Substitutions in a nanobody designed against a phage tail assembly protein

The target is a phage tail assembly protein from bacteria, with the sequence: MANLSFNFNKIKRTYFNVTLKDGSVLQVKMPTKNTFGKVQALNRLQQDENADVGDVIDTMAGVMADCLSNNLNGIKVNAEQIADDYDIEEMTAFIAEYYEKFVGGIQNNPN

The starting nanobody, numbered sequentially along its chain, is: EVQLVESGGGLVQAGGSLRLSCAASGFTVSKRVIYWYRQAPGKEREWVAAINGGGNADYADSVKGRFTISRDNSKNTVYLQMNSLKPEDTAVYYCNVLLLPSPDSMDTYWGQGTQVTVSS

Predicted complex (target, then binder):
């Protein structure tokens, strides 16, 4: 009778290396359902005719901070610091890359 | 295919006006926030203005009161009206959108840009 085991602490983890503006590197993990849901909620907010453009931009900072806080380094990233230190182009680029990195490999084609 | 095409740039004297257009295809501008950016020679690209599907707009401090962003949904086009132009407004102007074109893809899309030159 063979003993078989599975150890959650020994799973080889995929992560995304993100270099922050201060030069530090975060090992960002695969999104949780909650983190992924926040990216999708941002997409819906962008389509909402009643949403203030400022609220969309503030939401980007919150989403980016949440994605970055989901890391192997044990680092919490503050949304207000993201909003102060990163411009809109940087936030949109990160959110798009984060989505592509963790979702874009699931497609069955077409490209 | 998602495309953004800027037009309307040119040479203008300080104090003059220009109207830029951002013609979109492959998505509907009324369902997205559309951004204008500019990049002056030797400088980093900077945000200028944005407009949502309902016409709500926001502007960088450097252009408030001089620039107005608007859209024409029947032409799937966003406009940037630039008044009281200054030499400091000289730049290549780009429009941009963040899209989820499929359930599995979220990307930023840029136009090729249109040159605005303001002479003193």
């Amino acid at each position: 009778m063979a003993n078989l085991s599975f150890n959650f602490n020994k799973i080889k983890r995929t992560y995304f290396n993100v270099t922050l503006k201060d030069g530090s590197v975060l090992q960002v993990k695969m999104p949780t359902k909650n983190t992924f849901g926040k990216v999708q909620a941002l997409n819906r907010l962008q389509q909402d005719e009643n949403a203030d453009v400022g609220d969309v931009i503030d939401t980007m900072a919150g989403v980016m901070a949440d994605c970055l806080s989901n890391n192997l380094n044990g680092i919490k990233v503050n949304a207000e610091q993201i909003a102060d230190d990163y411009d809109i182009e940087e936030m949109t680029a990160f959110i798009a890359e984060y989505y592509e990195k963790f979702v874009g490999g699931i497609q069955n084609n077409p490209n | 295919e998602v495309q953004l095409v800027e037009s309307g740039g040119g040479l203008v004297q300080a104090g003059g006006s220009l109207r830029l257009s951002c013609a979109a295809s492959g998505f509907t501008v009324s369902k997205r926030v559309i951004y204008w950016y500019r990049q002056a020679p030797g400088k980093e690209r900077e945000w200028v203005a944005a407009i949502n599907g309902g016409g709500n707009a926001d502007y960088a401090d450097s252009v408030k009161g001089r620039f107005t962003i608007s859209r024409d949904n029947s032409k799937n086009t966003v406009y940037l009206q630039m008044n009281s132009l200054k030499p400091e407004d000289t730049a290549v102007y780009y429009c941009n959108v963040l899209l989820l074109p499929s359930p599995d893809s979220m990307d930023t899309y840029w136009g090729q840009g249109t040159q605005v030159t303001v002479s003193s």

All structures and effects on binding are computed rather than measured, and may be mistaken.

Round 1 introduces G53Y/N56E into CDR2, and the variant is predicted to bind much more weakly than the starting design. Binder G53 originally grazes target E49, while binder N56 rests against target D52 and hydrogen-bonds to the backbone of target V53. The variant cannot be placed reliably. A bulky ring may crowd this acidic target loop, or the glutamate may be repelled by it.

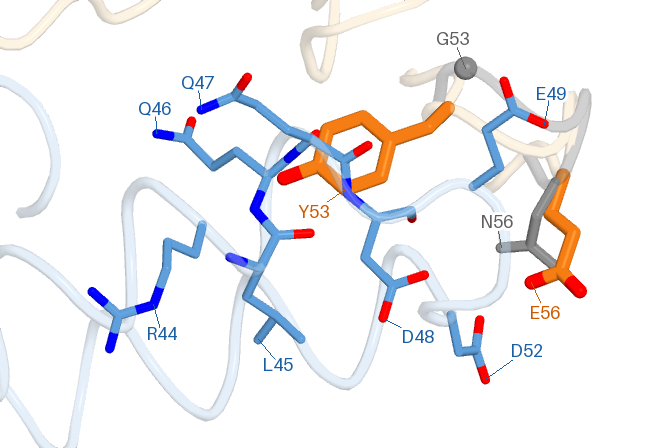
G53Y/N56E overlaid on the earlier pose near target E49 and D52, with old side chains gray, new ones orange and target residues blue. Only one of the repeated predictions is pictured each time, with dashes for its possible hydrogen bonds; the text goes by what most predictions agree on, which may be fewer bonds.

In round 2, V33I/N56S/D58K/L100S gives a better predicted binder and becomes the working design. In CDR1, I33 keeps the contact with target V56 and also reaches target Q46. In CDR2, S56 retains the hydrogen bond to the target V53 backbone and adds one to target D52, while K58 lies against target G54 instead of V53. In CDR3, S100 largely gives up the leucine's packing against target N43 and Y99. Exchanging an acid for a base near the acidic loop plausibly helps, but no substitution is tested alone.

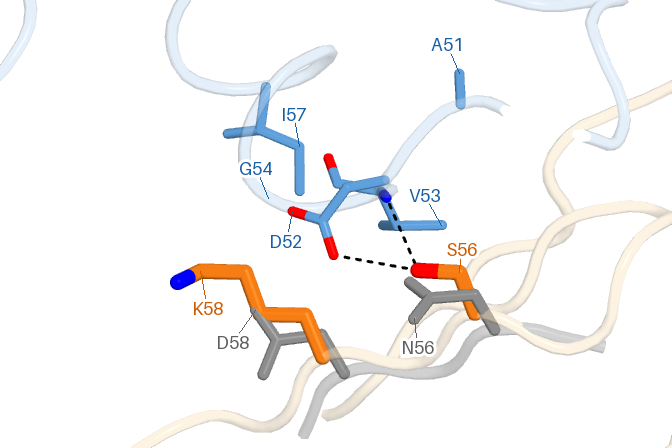
N56S/D58K beside target D52, V53 and G54.

Round 3 tests S56R/S105D, which is computed to be unfavorable. Binder R56 abandons target D52 and V53 and instead bonds to the backbone of target N50, suggesting that arginine is too long to reproduce the serine's interactions. Binder position 105 in CDR3 only brushes target Y99 with either side chain, and binder M106 loses its contact with target I95.

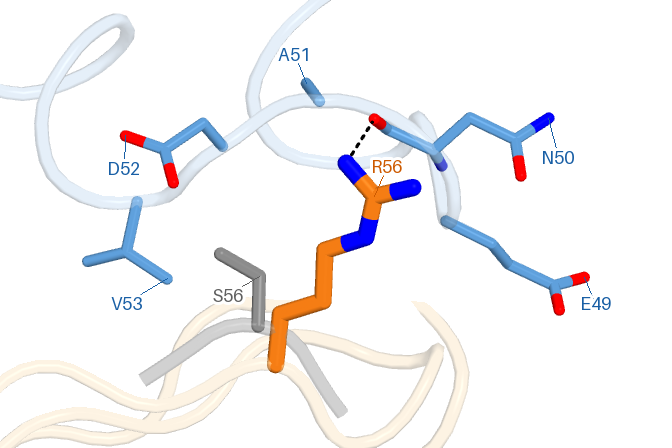
S56R with the target segment from E49 to V53.

The round 4 variant, I51L/N52D/L98A/P103F, is expected to be a much weaker binder. In the working design, N52 and P103 hydrogen-bond to target A51 and Y99, L98 packs against target T92, and I51 just reaches target V53. No dependable pose emerges for the variant, so the cause is uncertain. An added acid beside the acidic loop and the loss of the leucine's bulk are both candidates.

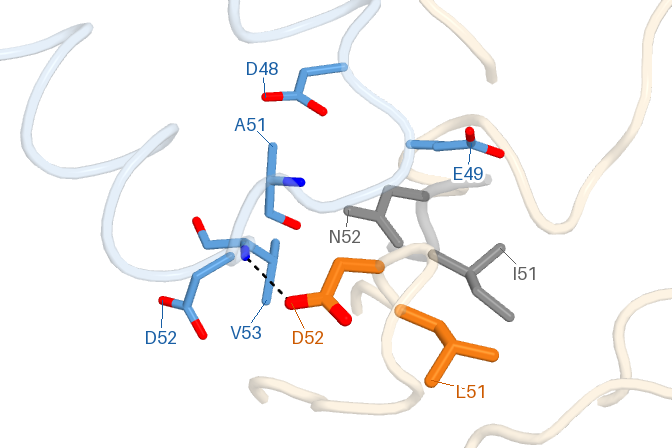
I51L/N52D near target A51, D52 and V53.

With R32N/T108N in round 5, the nanobody is predicted to bind more tightly, and both substitutions are carried forward. Binder N108 in CDR3 keeps the threonine's packing against target T92 and adds a hydrogen bond to its backbone. In CDR1, R32 had leaned on target Q47, whereas N32 only skims Q46 and Q47. The added hydrogen bond is a likely contributor, although removing the arginine could also matter.

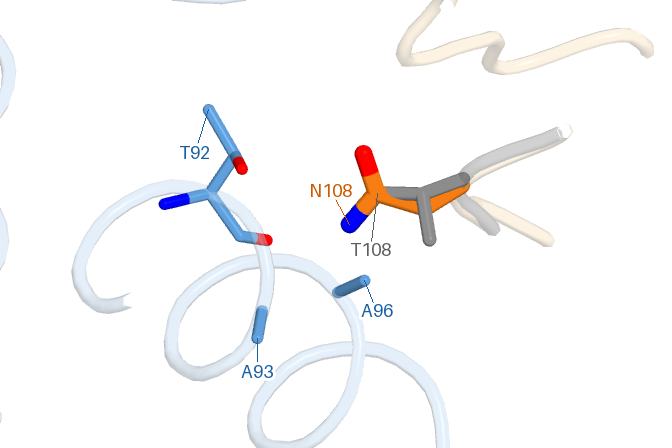
T108N beside target T92, A93 and A96.

Round 6 alters CDR3 with L98Q/P103H/D104N/S105G and yields a poorer predicted binder. Binder Q98 still packs against target T92 and gains a hydrogen bond to its backbone. However, the backbone hydrogen bond between binder position 103 and target Y99 disappears, and binder positions 104 and 105 lose their faint contacts. Removing a proline and adding a glycine may loosen the loop, a cost that new contacts from binder S100 and P101 apparently do not offset.

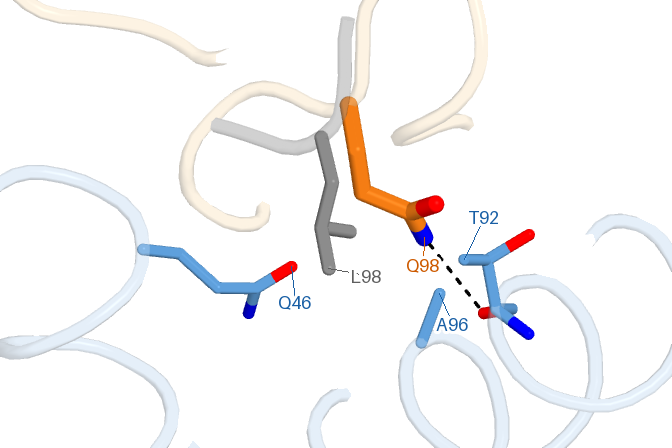
L98Q among target Q46, T92 and A96.

Round 7 makes the single substitution S56T, which is computed to be strongly unfavorable. Binder S56 hydrogen-bonds to target D52 and the V53 backbone, but the threonine variant has no well-defined placement despite keeping a hydroxyl. Because the larger asparagine is accommodated in the starting design, branching close to the backbone is a likelier problem than size alone.

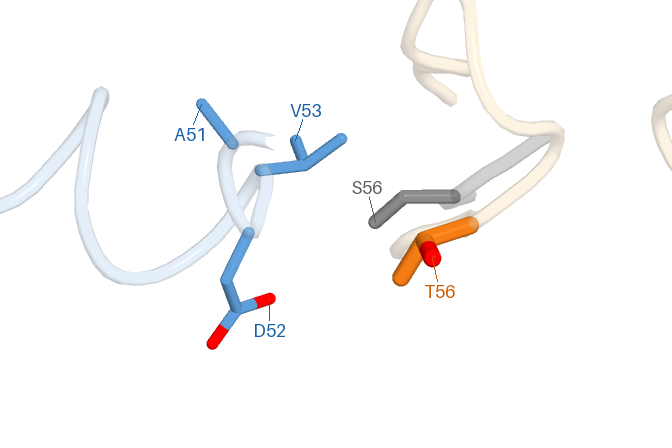
S56T next to target A51, D52 and V53.

In round 8, G53A/N108M is predicted to bind more weakly. Binder A53 now packs against target E49, and binder M108 covers target T92 and A93. Methionine, however, cannot supply the asparagine's hydrogen bond to the target T92 backbone, and binder S56 loses its hydrogen bond and packing with target V53. The added packing seems a poor exchange for these polar interactions.

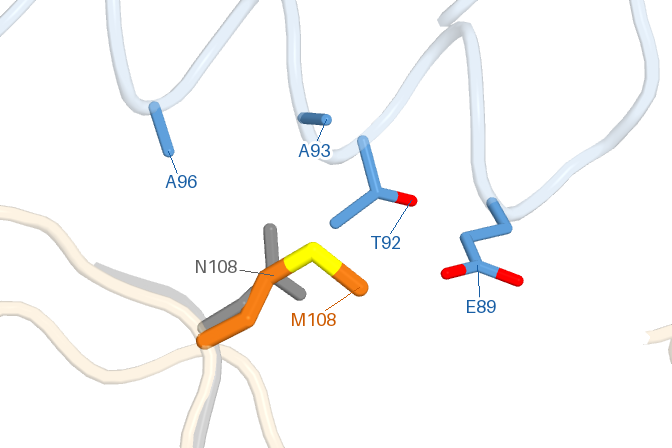
N108M with target E89, T92, A93 and A96.

Round 9 combines I33A/G54N/L98N/D104W, giving a far poorer predicted binder. In the working design, I33 packs against target Q46 and V56 and L98 against target T92, while binder G54 and D104 make only glancing contacts. The variant's position on the target is unresolved. Losing two hydrophobic side chains could explain this, as could the added bulk at the other two positions.

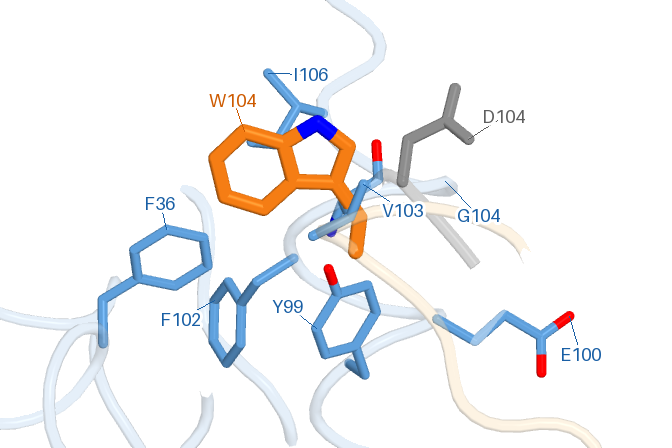
D104W overlaid on the earlier pose, near target Y99, V103 and G104.

Y35R/G53L/G54T/S100Y, in round 10, is expected to be a much weaker binder. It puts a charge where binder Y35 meets the hydrophobic target I88, replaces both binder glycines that skirt target E49, and enlarges binder S100 near target N43 and Y99. Crowding and a poorly placed charge are plausible causes, but there is no trustworthy pose to distinguish them.

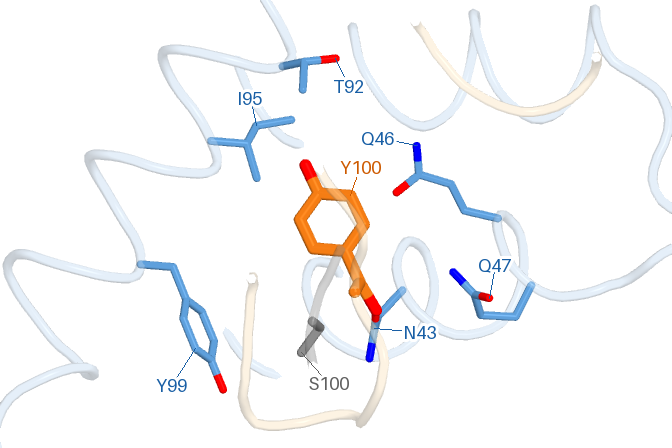
S100Y near target N43, Q46, Q47 and Y99.

Round 11 tests I33H/S100H, and the pair is computed to be highly unfavorable. Binder I33 had fitted against target Q46 and V56, with binder S100 in light contact with target N43 and Y99. No convincing complex is obtained with the histidines, whose rigid, polar rings may fit poorly at either site.

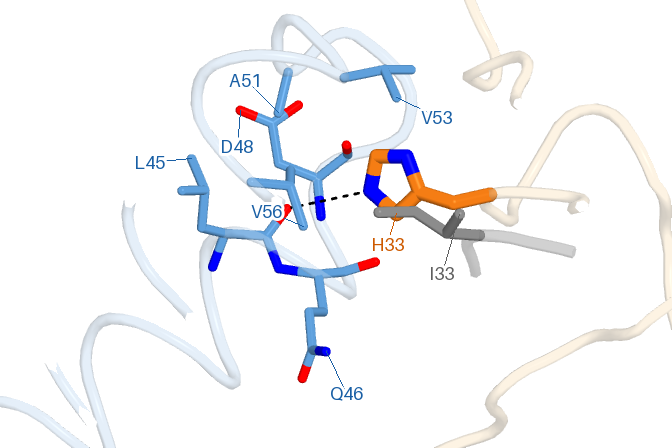
I33H near target Q46, V53 and V56.

In round 12, M106F alone is predicted to bind much more weakly. Binder M106 in CDR3 sits among target N43, I95, A96 and Y99. Phenylalanine keeps target N43 and I95 but trades A96 and Y99 for V39, L42 and Q46, and binder P103 loses its backbone hydrogen bond to target Y99. Although binder L98 and S100 gain hydrogen bonds, the ring appears to displace the loop from an arrangement that flexible methionine allows.

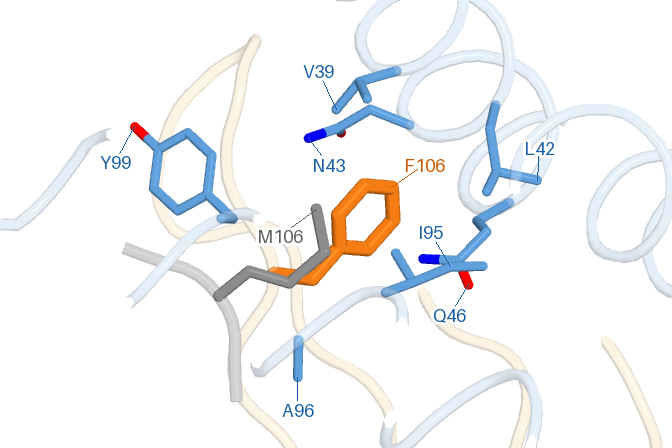
M106F among target V39, L42, N43, I95 and Y99.

Round 13 introduces S56N/P103D/D107K/N108D, a far poorer predicted binder. Binder S56, P103 and N108 all make hydrogen bonds in the working design, to target D52 and V53, to Y99 and to T92, respectively, whereas binder D107 hardly reaches target A96. The variant cannot be positioned with confidence. Disturbing several hydrogen-bonding sites at once may be responsible, but the individual effects are unknown.

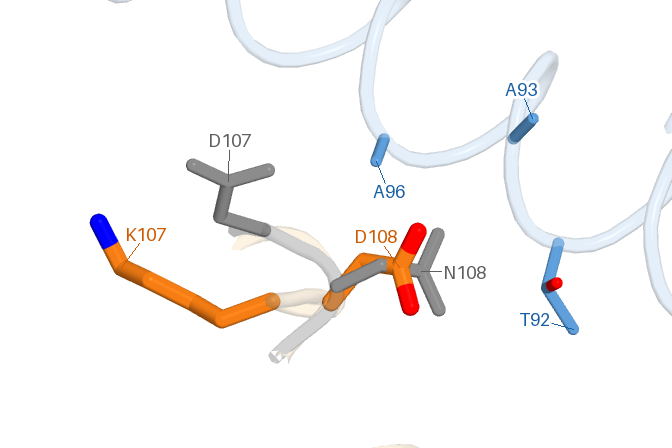
D107K/N108D overlaid on the earlier pose, beside target T92, A93 and A96.

M106D, in round 14, is computed to be strongly unfavorable. The aspartate loses the methionine's packing against target N43, I95, A96 and Y99 and lies close to the like-charged target E100. Binder L98 also leaves target T92, and the bond between binder P103 and target Y99 breaks. Lost packing and repulsion probably outweigh the gains elsewhere, including a salt bridge from binder K58 to target D58.

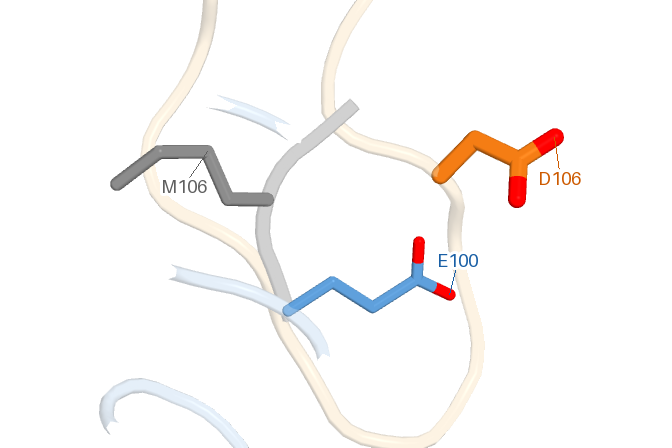
M106D and target E100, with the earlier binder overlaid on the new pose.

Round 15 tests D107K by itself, and this variant is expected to be a stronger binder and becomes the working design. Binder K107 only grazes target A96 and E100, so direct contacts explain little. Reversing the charge near target E100 probably turns repulsion into attraction. The result also suggests that the loss in round 13 depended on the accompanying substitutions.

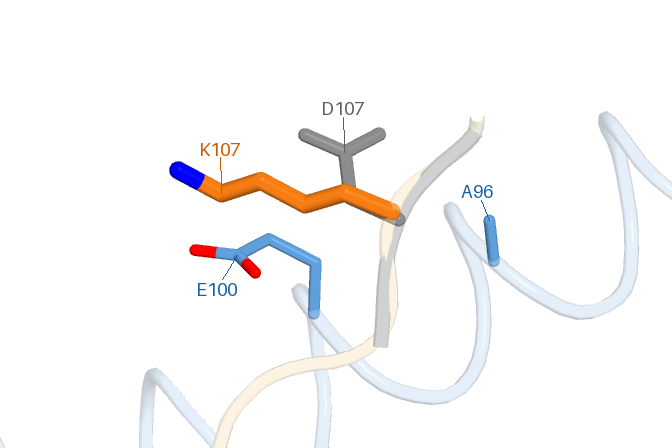
D107K near target A96 and E100.

In round 16, Y35W in CDR1 is predicted to bind much more weakly. The tyrosine packs against target I88, while tryptophan also reaches target V53, I57 and M60. Meanwhile, binder L98 loses target T92 and A96, and binder S56 no longer packs against target V53. The larger ring may gain its own contacts by prying neighboring parts of the interface apart.

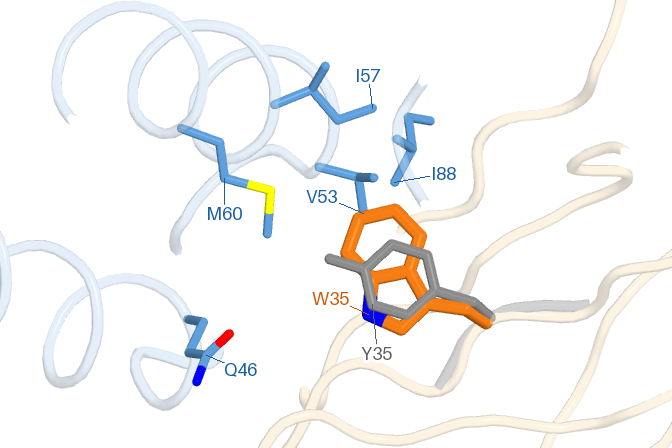
Y35W among target V53, I57, M60 and I88.

The best design overall is that of round 15, carrying R32N/V33I/N56S/D58K/L100S/D107K/T108N. It is a far better predicted binder than the start, with a confidently modelled interface. Its sequence is: EVQLVESGGGLVQAGGSLRLSCAASGFTVSKNIIYWYRQAPGKEREWVAAINGGGSAKYADSVKGRFTISRDNSKNTVYLQMNSLKPEDTAVYYCNVLLSPSPDSMKNYWGQGTQVTVSS

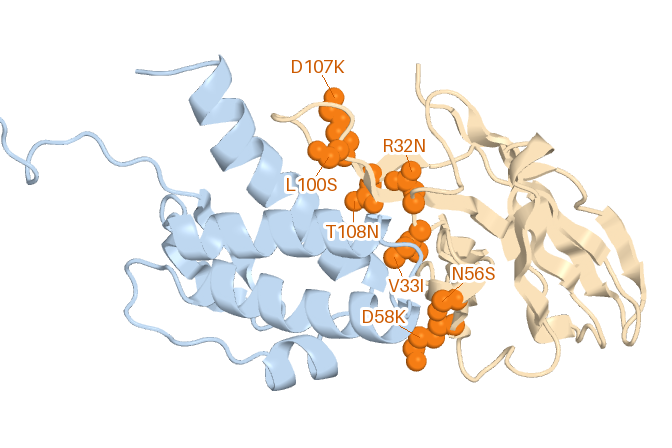
The final complex, with the target pale blue, the binder pale orange and side chains that differ from the start as orange spheres.

The predictions favor a binder that holds both the target's acidic loop and its adjoining helices. At the loop, they favor glycines at binder positions 53 and 54, N52 bonded to the target A51 backbone, and a small, unbranched serine at 56, with K58 nearby. On the helices, binder I33 meets target Q46 and V56, and binder Y35 and W47 meet target I88. Framework residues Y37, R45 and W110 engage target E89, although the framework is never varied.

In CDR3, the predictions favor leucine at 98 against target T92, proline at 103 with its backbone bond to target Y99, flexible hydrophobic methionine at 106, a positive charge at 107, and asparagine at 108 bonded to the target T92 backbone. The evidence is clearest for substitutions made alone, which argue against threonine at binder position 56, tryptophan at 35, phenylalanine at 106, and acidic side chains near target E100. Larger side chains that add contacts while displacing existing ones are predicted to weaken binding.